Q: What surface does the nanobody cover on this HTH marR-type domain-containing protein from Myxococcota?

Target: MSSRPDAAESLGPALAFLERLWALNHALEQLSGQMAKRLGVTAQQRLIIRCVGKFPGVPAGQLASLLHLDPGTISASLARLEAKGLIERKRDQKDQRRTWLGLTDAGRALDCSTPGTVECAVEALLAGTHVSDIEATARVLSSLRAHLEQQLEP

Starting nanobody: QVKLQESGGGLVQPGESLTLSCAVSVRGFLLETMGWYRQAPGKQREMVASINFQGSTKYLDSVKGRFTVSRDNTKNTVKLQMNSLKPEDTAIYYCNAVAYSLSTKYDYWGQGTQVTVSS

In silico complex, binder last:
Amino acid sequence: MSSRPDAAESLGPALAFLERLWALNHALEQLSGQMAKRLGVTAQQRLIIRCVGKFPGVPAGQLASLLHLDPGTISASLARLEAKGLIERKRDQKDQRRTWLGLTDAGRALDCSTPGTVECAVEALLAGTHVSDIEATARVLSSLRAHLEQQLEP
Amino acid sequence: QVKLQESGGGLVQPGESLTLSCAVSVRGFLLETMGWYRQAPGKQREMVASINFQGSTKYLDSVKGRFTVSRDNTKNTVKLQMNSLKPEDTAIYYCNAVAYSLSTKYDYWGQGTQVTVSS
């Protein structure tokens, strides 16, 4: 009898689901801000560093596609990382009009498993979670993205 | 989702040239390798040419010097310039893309375009 939820006063399943998404987004934003203070990079900036490290020479447009970022957002993030000395742009020797993204030595120092990051929290979650739950969660998140995109005007 | 659209096939005479093009519509993926495979009637599908995002290429021995693969990483297109075509080049040509999401690798295939070199 004691801990019965207020089901009659609940906001219904859709709004309850949204509350969980907002709480998750808030936690991501808080940790990203802490990472910026402690590590010098936000969660998004670190993810960019990890992707450039995995795919040396990746063009910025493909990086934007991979990370689901608008061209302006990726351009601003790359400019900030370059200003921090974490990435560099090099001209393609075969085609001087193309530039290649690479990590500097300082950027490579951040391209590793690091405590206090969003990635570290996700690694801990995955290590303690059944594969079936991970797969079901991935399916639900993918389905939600599709439903949201269906609501977008062309 | 990755969608591939081939164009440029057709019927030609021996010694003529064709350019195949494949536009890859993609969001959420890095296109690591793009290329072309072909399948002649009664034969197994074979790799013709491939190119990675850094510009490194590979070619089937029988087409080296005649075919050139190129890609445009801004438009996400891959092209196959086919020169000095021979009857043995007659096949359905398939666009292929090796795409990565953050951790998962996928192979995507086009529907194929017919190239016929008359005998």

A: It covers a largely hydrophobic patch: the target's loop from F55 to P59 and the neighboring helix bearing Q62, S65, L66 and L67. Numbering is sequential along each chain, not an antibody scheme. All structures and binding effects here are computed, not measured, and may be mistaken.

Q: The first mutant is L30T+Q54I. In CDR1, L30 rests against target F55, V58 and L66. In CDR2, Q54 hydrogen-bonds to the target's P56 backbone and touches its W100. What happens?

A: A large predicted loss, with no dependable binding pose. Threonine probably covers the hydrophobic patch less well, and isoleucine's side chain cannot hydrogen-bond. Either could matter.

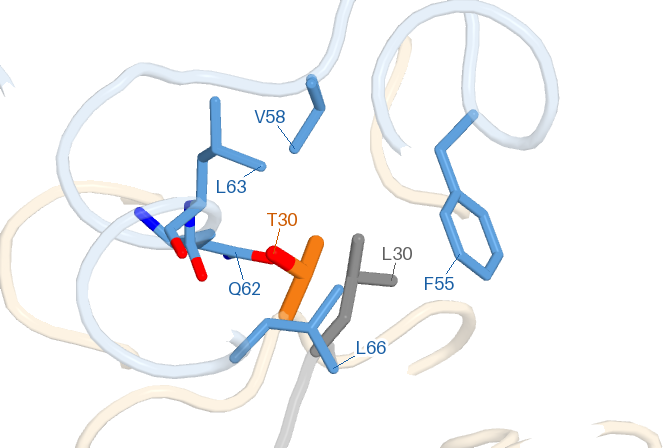
L30T overlaid on the parent's pose near target F55, V58 and L66, with the old side chain gray, the new orange and target residues blue. Only one of the repeated predictions is pictured each time, with dashes for its possible hydrogen bonds; the discussion ignores those that don't recur across predictions.

Q: What about G28L+L31I? These CDR1 residues hydrogen-bond through their backbones to target S65 and Q62, respectively.

A: The mutant underperforms badly in silico and cannot be placed reliably. Leucine may suit the partly polar surroundings of position 28 poorly, but neither substitution is tested alone.

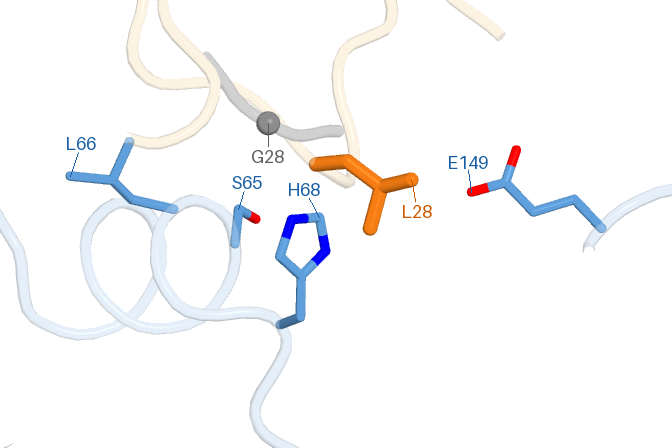
G28L beside target S65, L66, H68 and E149.

Q: G28T+S101W replaces the same glycine, plus a CDR3 serine that grazes target L66. How does it fare?

A: It is computed to be highly unfavorable, leaving the pose uncertain. Branched threonine might strain the backbone that meets target S65, or tryptophan might be too bulky.

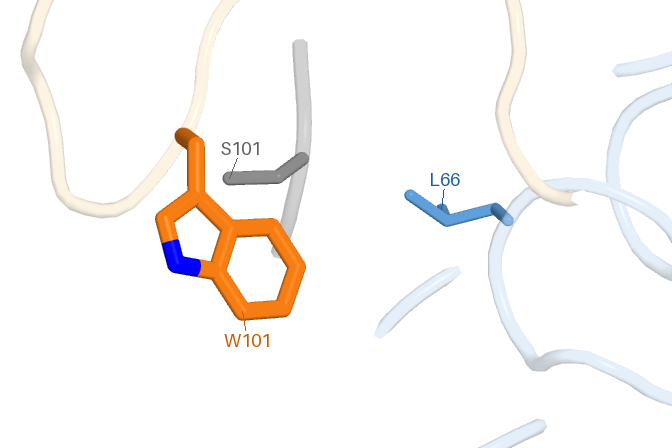
S101W near target L66, overlaid on the parent's pose.

Q: And G28L+Y100F, where CDR3's Y100 lies against target F55?

A: Another large predicted loss, without a credible pose. Phenylalanine keeps the aromatic ring, so suspicion leans toward the recurring G28L.

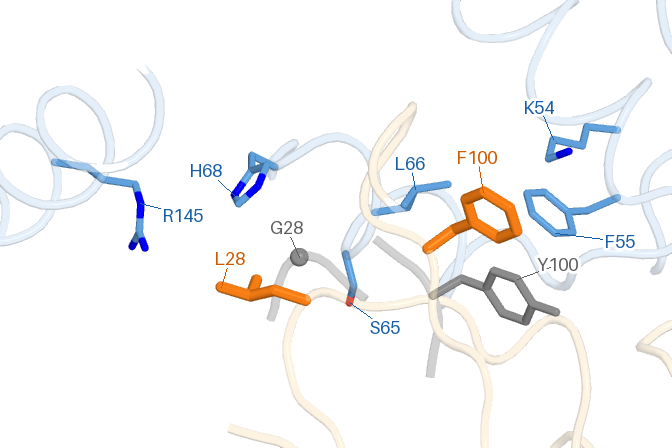
G28L+Y100F with target K54, F55, S65 and H68.

Q: F29H+L30I changes CDR1 neighbors. F29's backbone bonds to target S65, and L30 meets F55, V58 and L66. What follows?

A: This mutant outperforms the start in silico and becomes the parent sequence. I30 keeps those hydrophobic partners and adds target Q62, while H29 only brushes Q62, S65 and L66. Isoleucine may fit the patch more closely, though the credit cannot be divided.

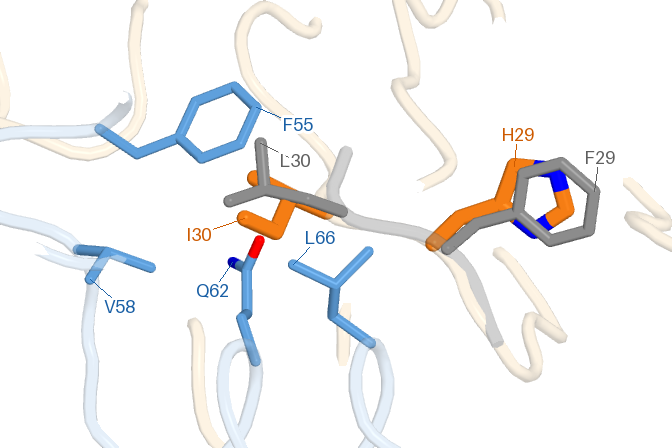
F29H+L30I with target F55, V58, Q62 and L66.

Q: Next is G28A+I30R+L102F. G28 still bonds to target S65, I30 covers that patch, and CDR3's L102 touches target L66 and L67.

A: The combination is predicted to be very harmful, and no convincing complex emerges. Arginine's charge among hydrophobic residues is a plausible cause.

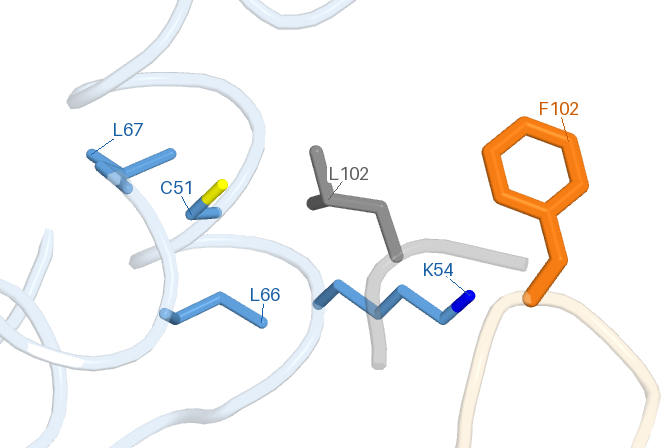
L102F overlaid on the parent's pose near target C51, K54, L66 and L67.

Q: How about I30E+Q54Y+L102K, replacing both those hydrophobic contacts and the glutamine bonded to target P56?

A: It underperforms the parent sequence by far in silico, with its placement unresolved. Burying two charges near target L66 would probably be costly, and tyrosine's effect is unknown.

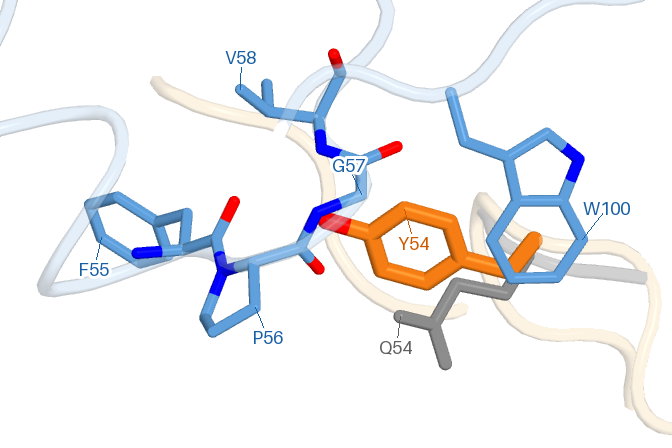
Q54Y overlaid on the parent's pose near target F55, P56, G57 and W100.

Q: G28R+S101L alters the residues at target S65 and the edge of L66. What is the result?

A: A steep predicted loss, and no trustworthy pose. The new arginine could be repelled by the target's nearby R145, although leucine may contribute.

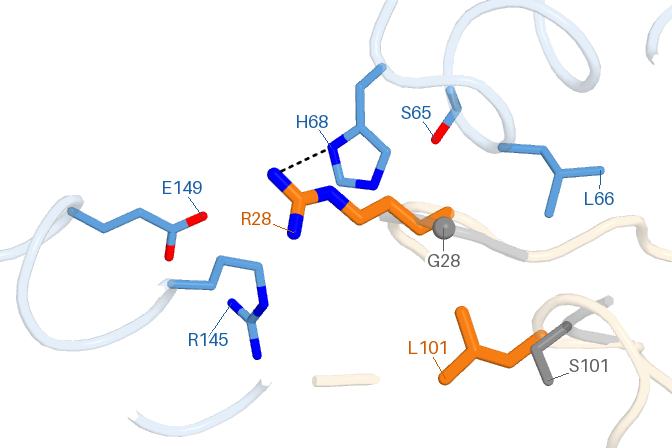
G28R+S101L with target S65, L66, R145 and E149.

Q: What of G28T+Q54W+L102Q, at the contacts with target S65, P56 and the L66/L67 pair, respectively?

A: It is computed to be strongly unfavorable, with no settled docking. Tryptophan may crowd the target loop, and glutamine brings a polar group to two leucines, but no single cause stands out.

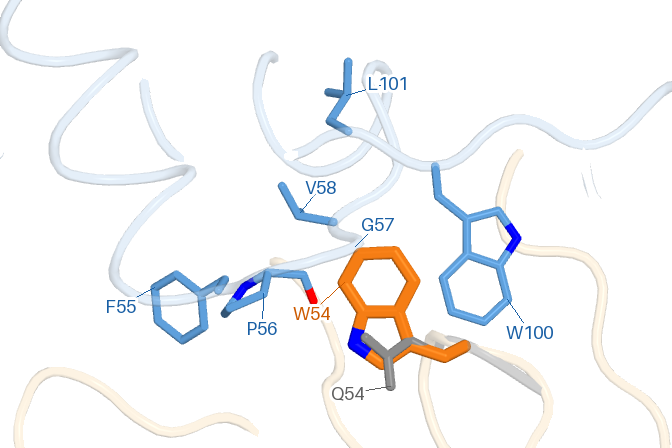
Q54W overlaid on the parent's pose near target F55, P56, G57 and W100.

Q: Now G28E+S56D+Y100W. G28 bonds to target S65, CDR2's S56 has no lasting contact, and Y100 leans on target F55.

A: This is a predicted gain and the new parent sequence. E28 keeps a backbone bond to target S65, touches H68 and forms a salt bridge with R145. The binder's W100 spans target K54 and F55, D56 skims K94, and L102 trades target L67 for L47. The bridge and broader ring plausibly outweigh two like-charge pairings: binder E28 near target E149, and binder R27 near target R145. Position 28 evidently need not be glycine.

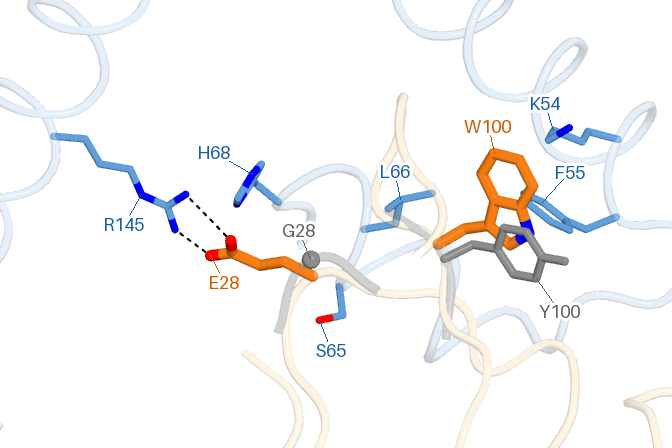
G28E+Y100W with target K54, F55, H68 and R145.

Q: What does I30L+L31F do? I30 contacts target F55, V58, Q62 and L66, while L31's backbone bonds to Q62.

A: It is predicted to be severely harmful, and the pose becomes unreliable. Leucine at 30 docks in the starting design, so phenylalanine's bulk at 31 is the likelier problem.

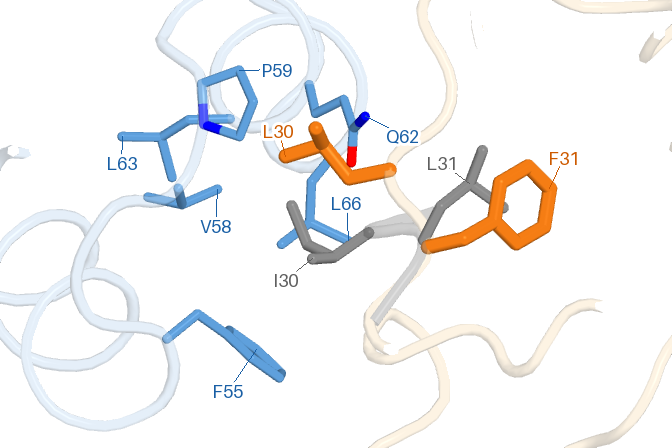
I30L+L31F overlaid on the parent's pose near target F55, P59, Q62 and L66.

Q: And I30L+Q54N+W100F? Besides that isoleucine, it replaces the glutamine bonded to target P56 and the tryptophan covering K54 and F55.

A: It underperforms in silico, though less drastically, and keeps a pose. L30 loses target Q62, F100 loses K54, and the shorter N54 only skims P56, G57 and R98. These losses apparently outweigh binder R27's new salt bridge with target E149 and L102's regained contact with L67.

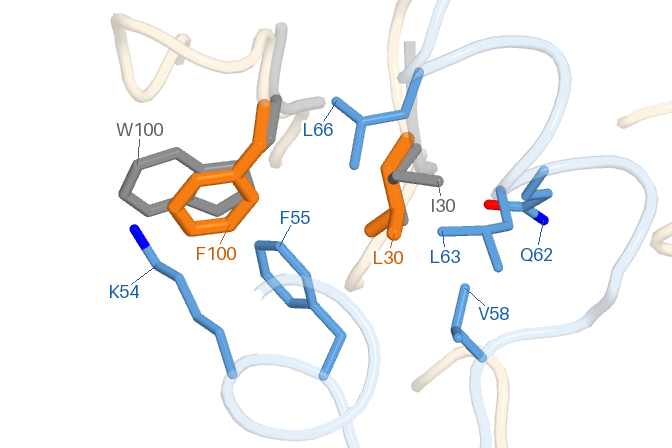
I30L+W100F with target K54, F55, V58 and Q62.

Q: Consider F53D+W100H+S101E. CDR2's F53 lies along target F55, G57, V58 and P59, W100 covers K54 and F55, and S101 grazes L66.

A: A large predicted loss, with no clear binding mode. Shrinking the aromatic cover around target F55 while adding charges beside hydrophobic surface probably explains it.

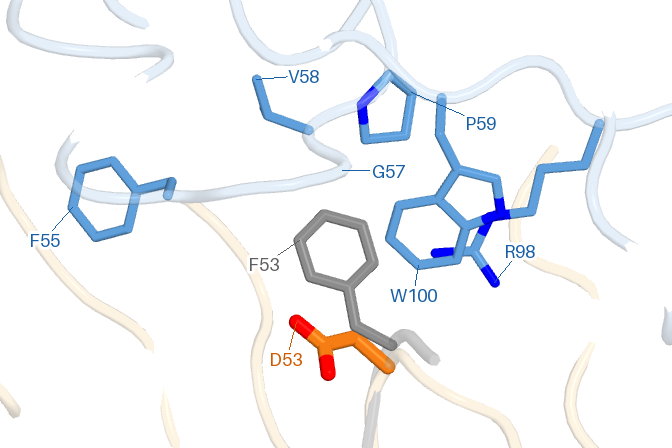
F53D beside target F55, G57, V58 and P59.

Q: What about E28G+L102E? E28 engages target S65, H68 and R145, and L102 touches L47 and L66.

A: The pair is computed to be very unfavorable, and the pose is in doubt. Glycine forfeits the salt bridge, but earlier parents dock with it, which points toward glutamate's charge among the target's leucines.

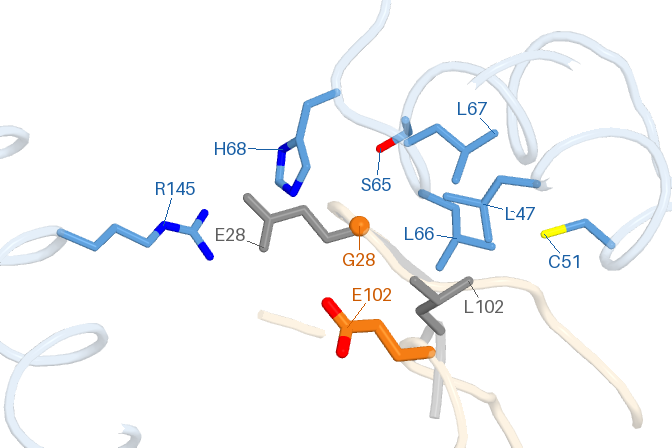
E28G+L102E overlaid on the parent's pose near target L47, L66, H68 and R145.

Q: How does L31I+Y106E fare? L31's backbone bonds to target Q62, and CDR3's Y106 has no stable target contact.

A: It far outperforms the parent sequence in silico and replaces it. Neither new residue holds a steady contact, so the effect is probably indirect. Binder E32 now forms a salt bridge with target K54 and rests on F55, and Q54's hydrogen bond moves from the target's P56 backbone to that of K54. Binder R27 no longer sits near target R145, while L102 loses L66. The loops may have resettled, but the contacts do not show which substitution is responsible.

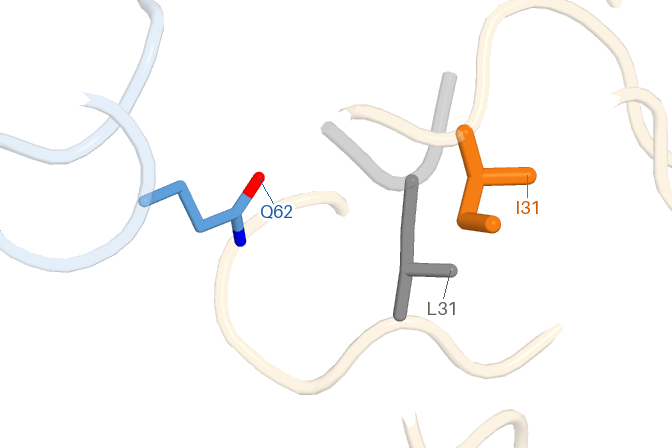
L31I beside target Q62.

Q: Which design is best overall?

A: That one, carrying G28E+F29H+L30I+L31I+S56D+Y100W+Y106E. It is a large predicted gain over the start, with a confidently modelled interface.

Final nanobody: QVKLQESGGGLVQPGESLTLSCAVSVREHIIETMGWYRQAPGKQREMVASINFQGDTKYLDSVKGRFTVSRDNTKNTVKLQMNSLKPEDTAIYYCNAVAWSLSTKEDYWGQGTQVTVSS

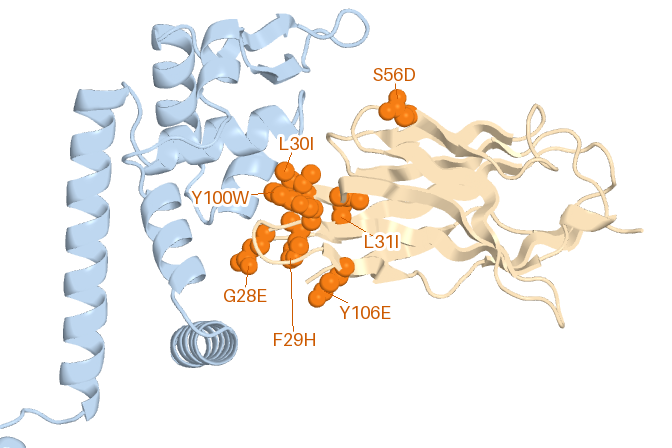
The final complex, target pale blue and binder pale orange, with side chains that differ from the start as orange spheres.

Q: What does this target want from a binder?

A: The predictions favor a hydrophobic center built around target F55. The binder supplies isoleucine at 30 against F55 and L66, phenylalanine at 53 along F55 to V58, tryptophan at 100 across K54, F55 and L66, and leucine at 102 against L47.

Around that center, they favor acids facing the target's basic residues, with binder E28 at R145 and E32 at K54. Hydrogen bonds complete the rim: binder E28 to target S65, Q54 to the K54 backbone, and framework N73 to Q62.

They disfavor mutants with charged or polar residues at binder positions 30, 53 or 102, leucine, threonine, alanine or arginine at 28, phenylalanine at 31, or replacements for Q54 or S101. Every mutant combines substitutions, so these preferences are inferences, not isolated effects.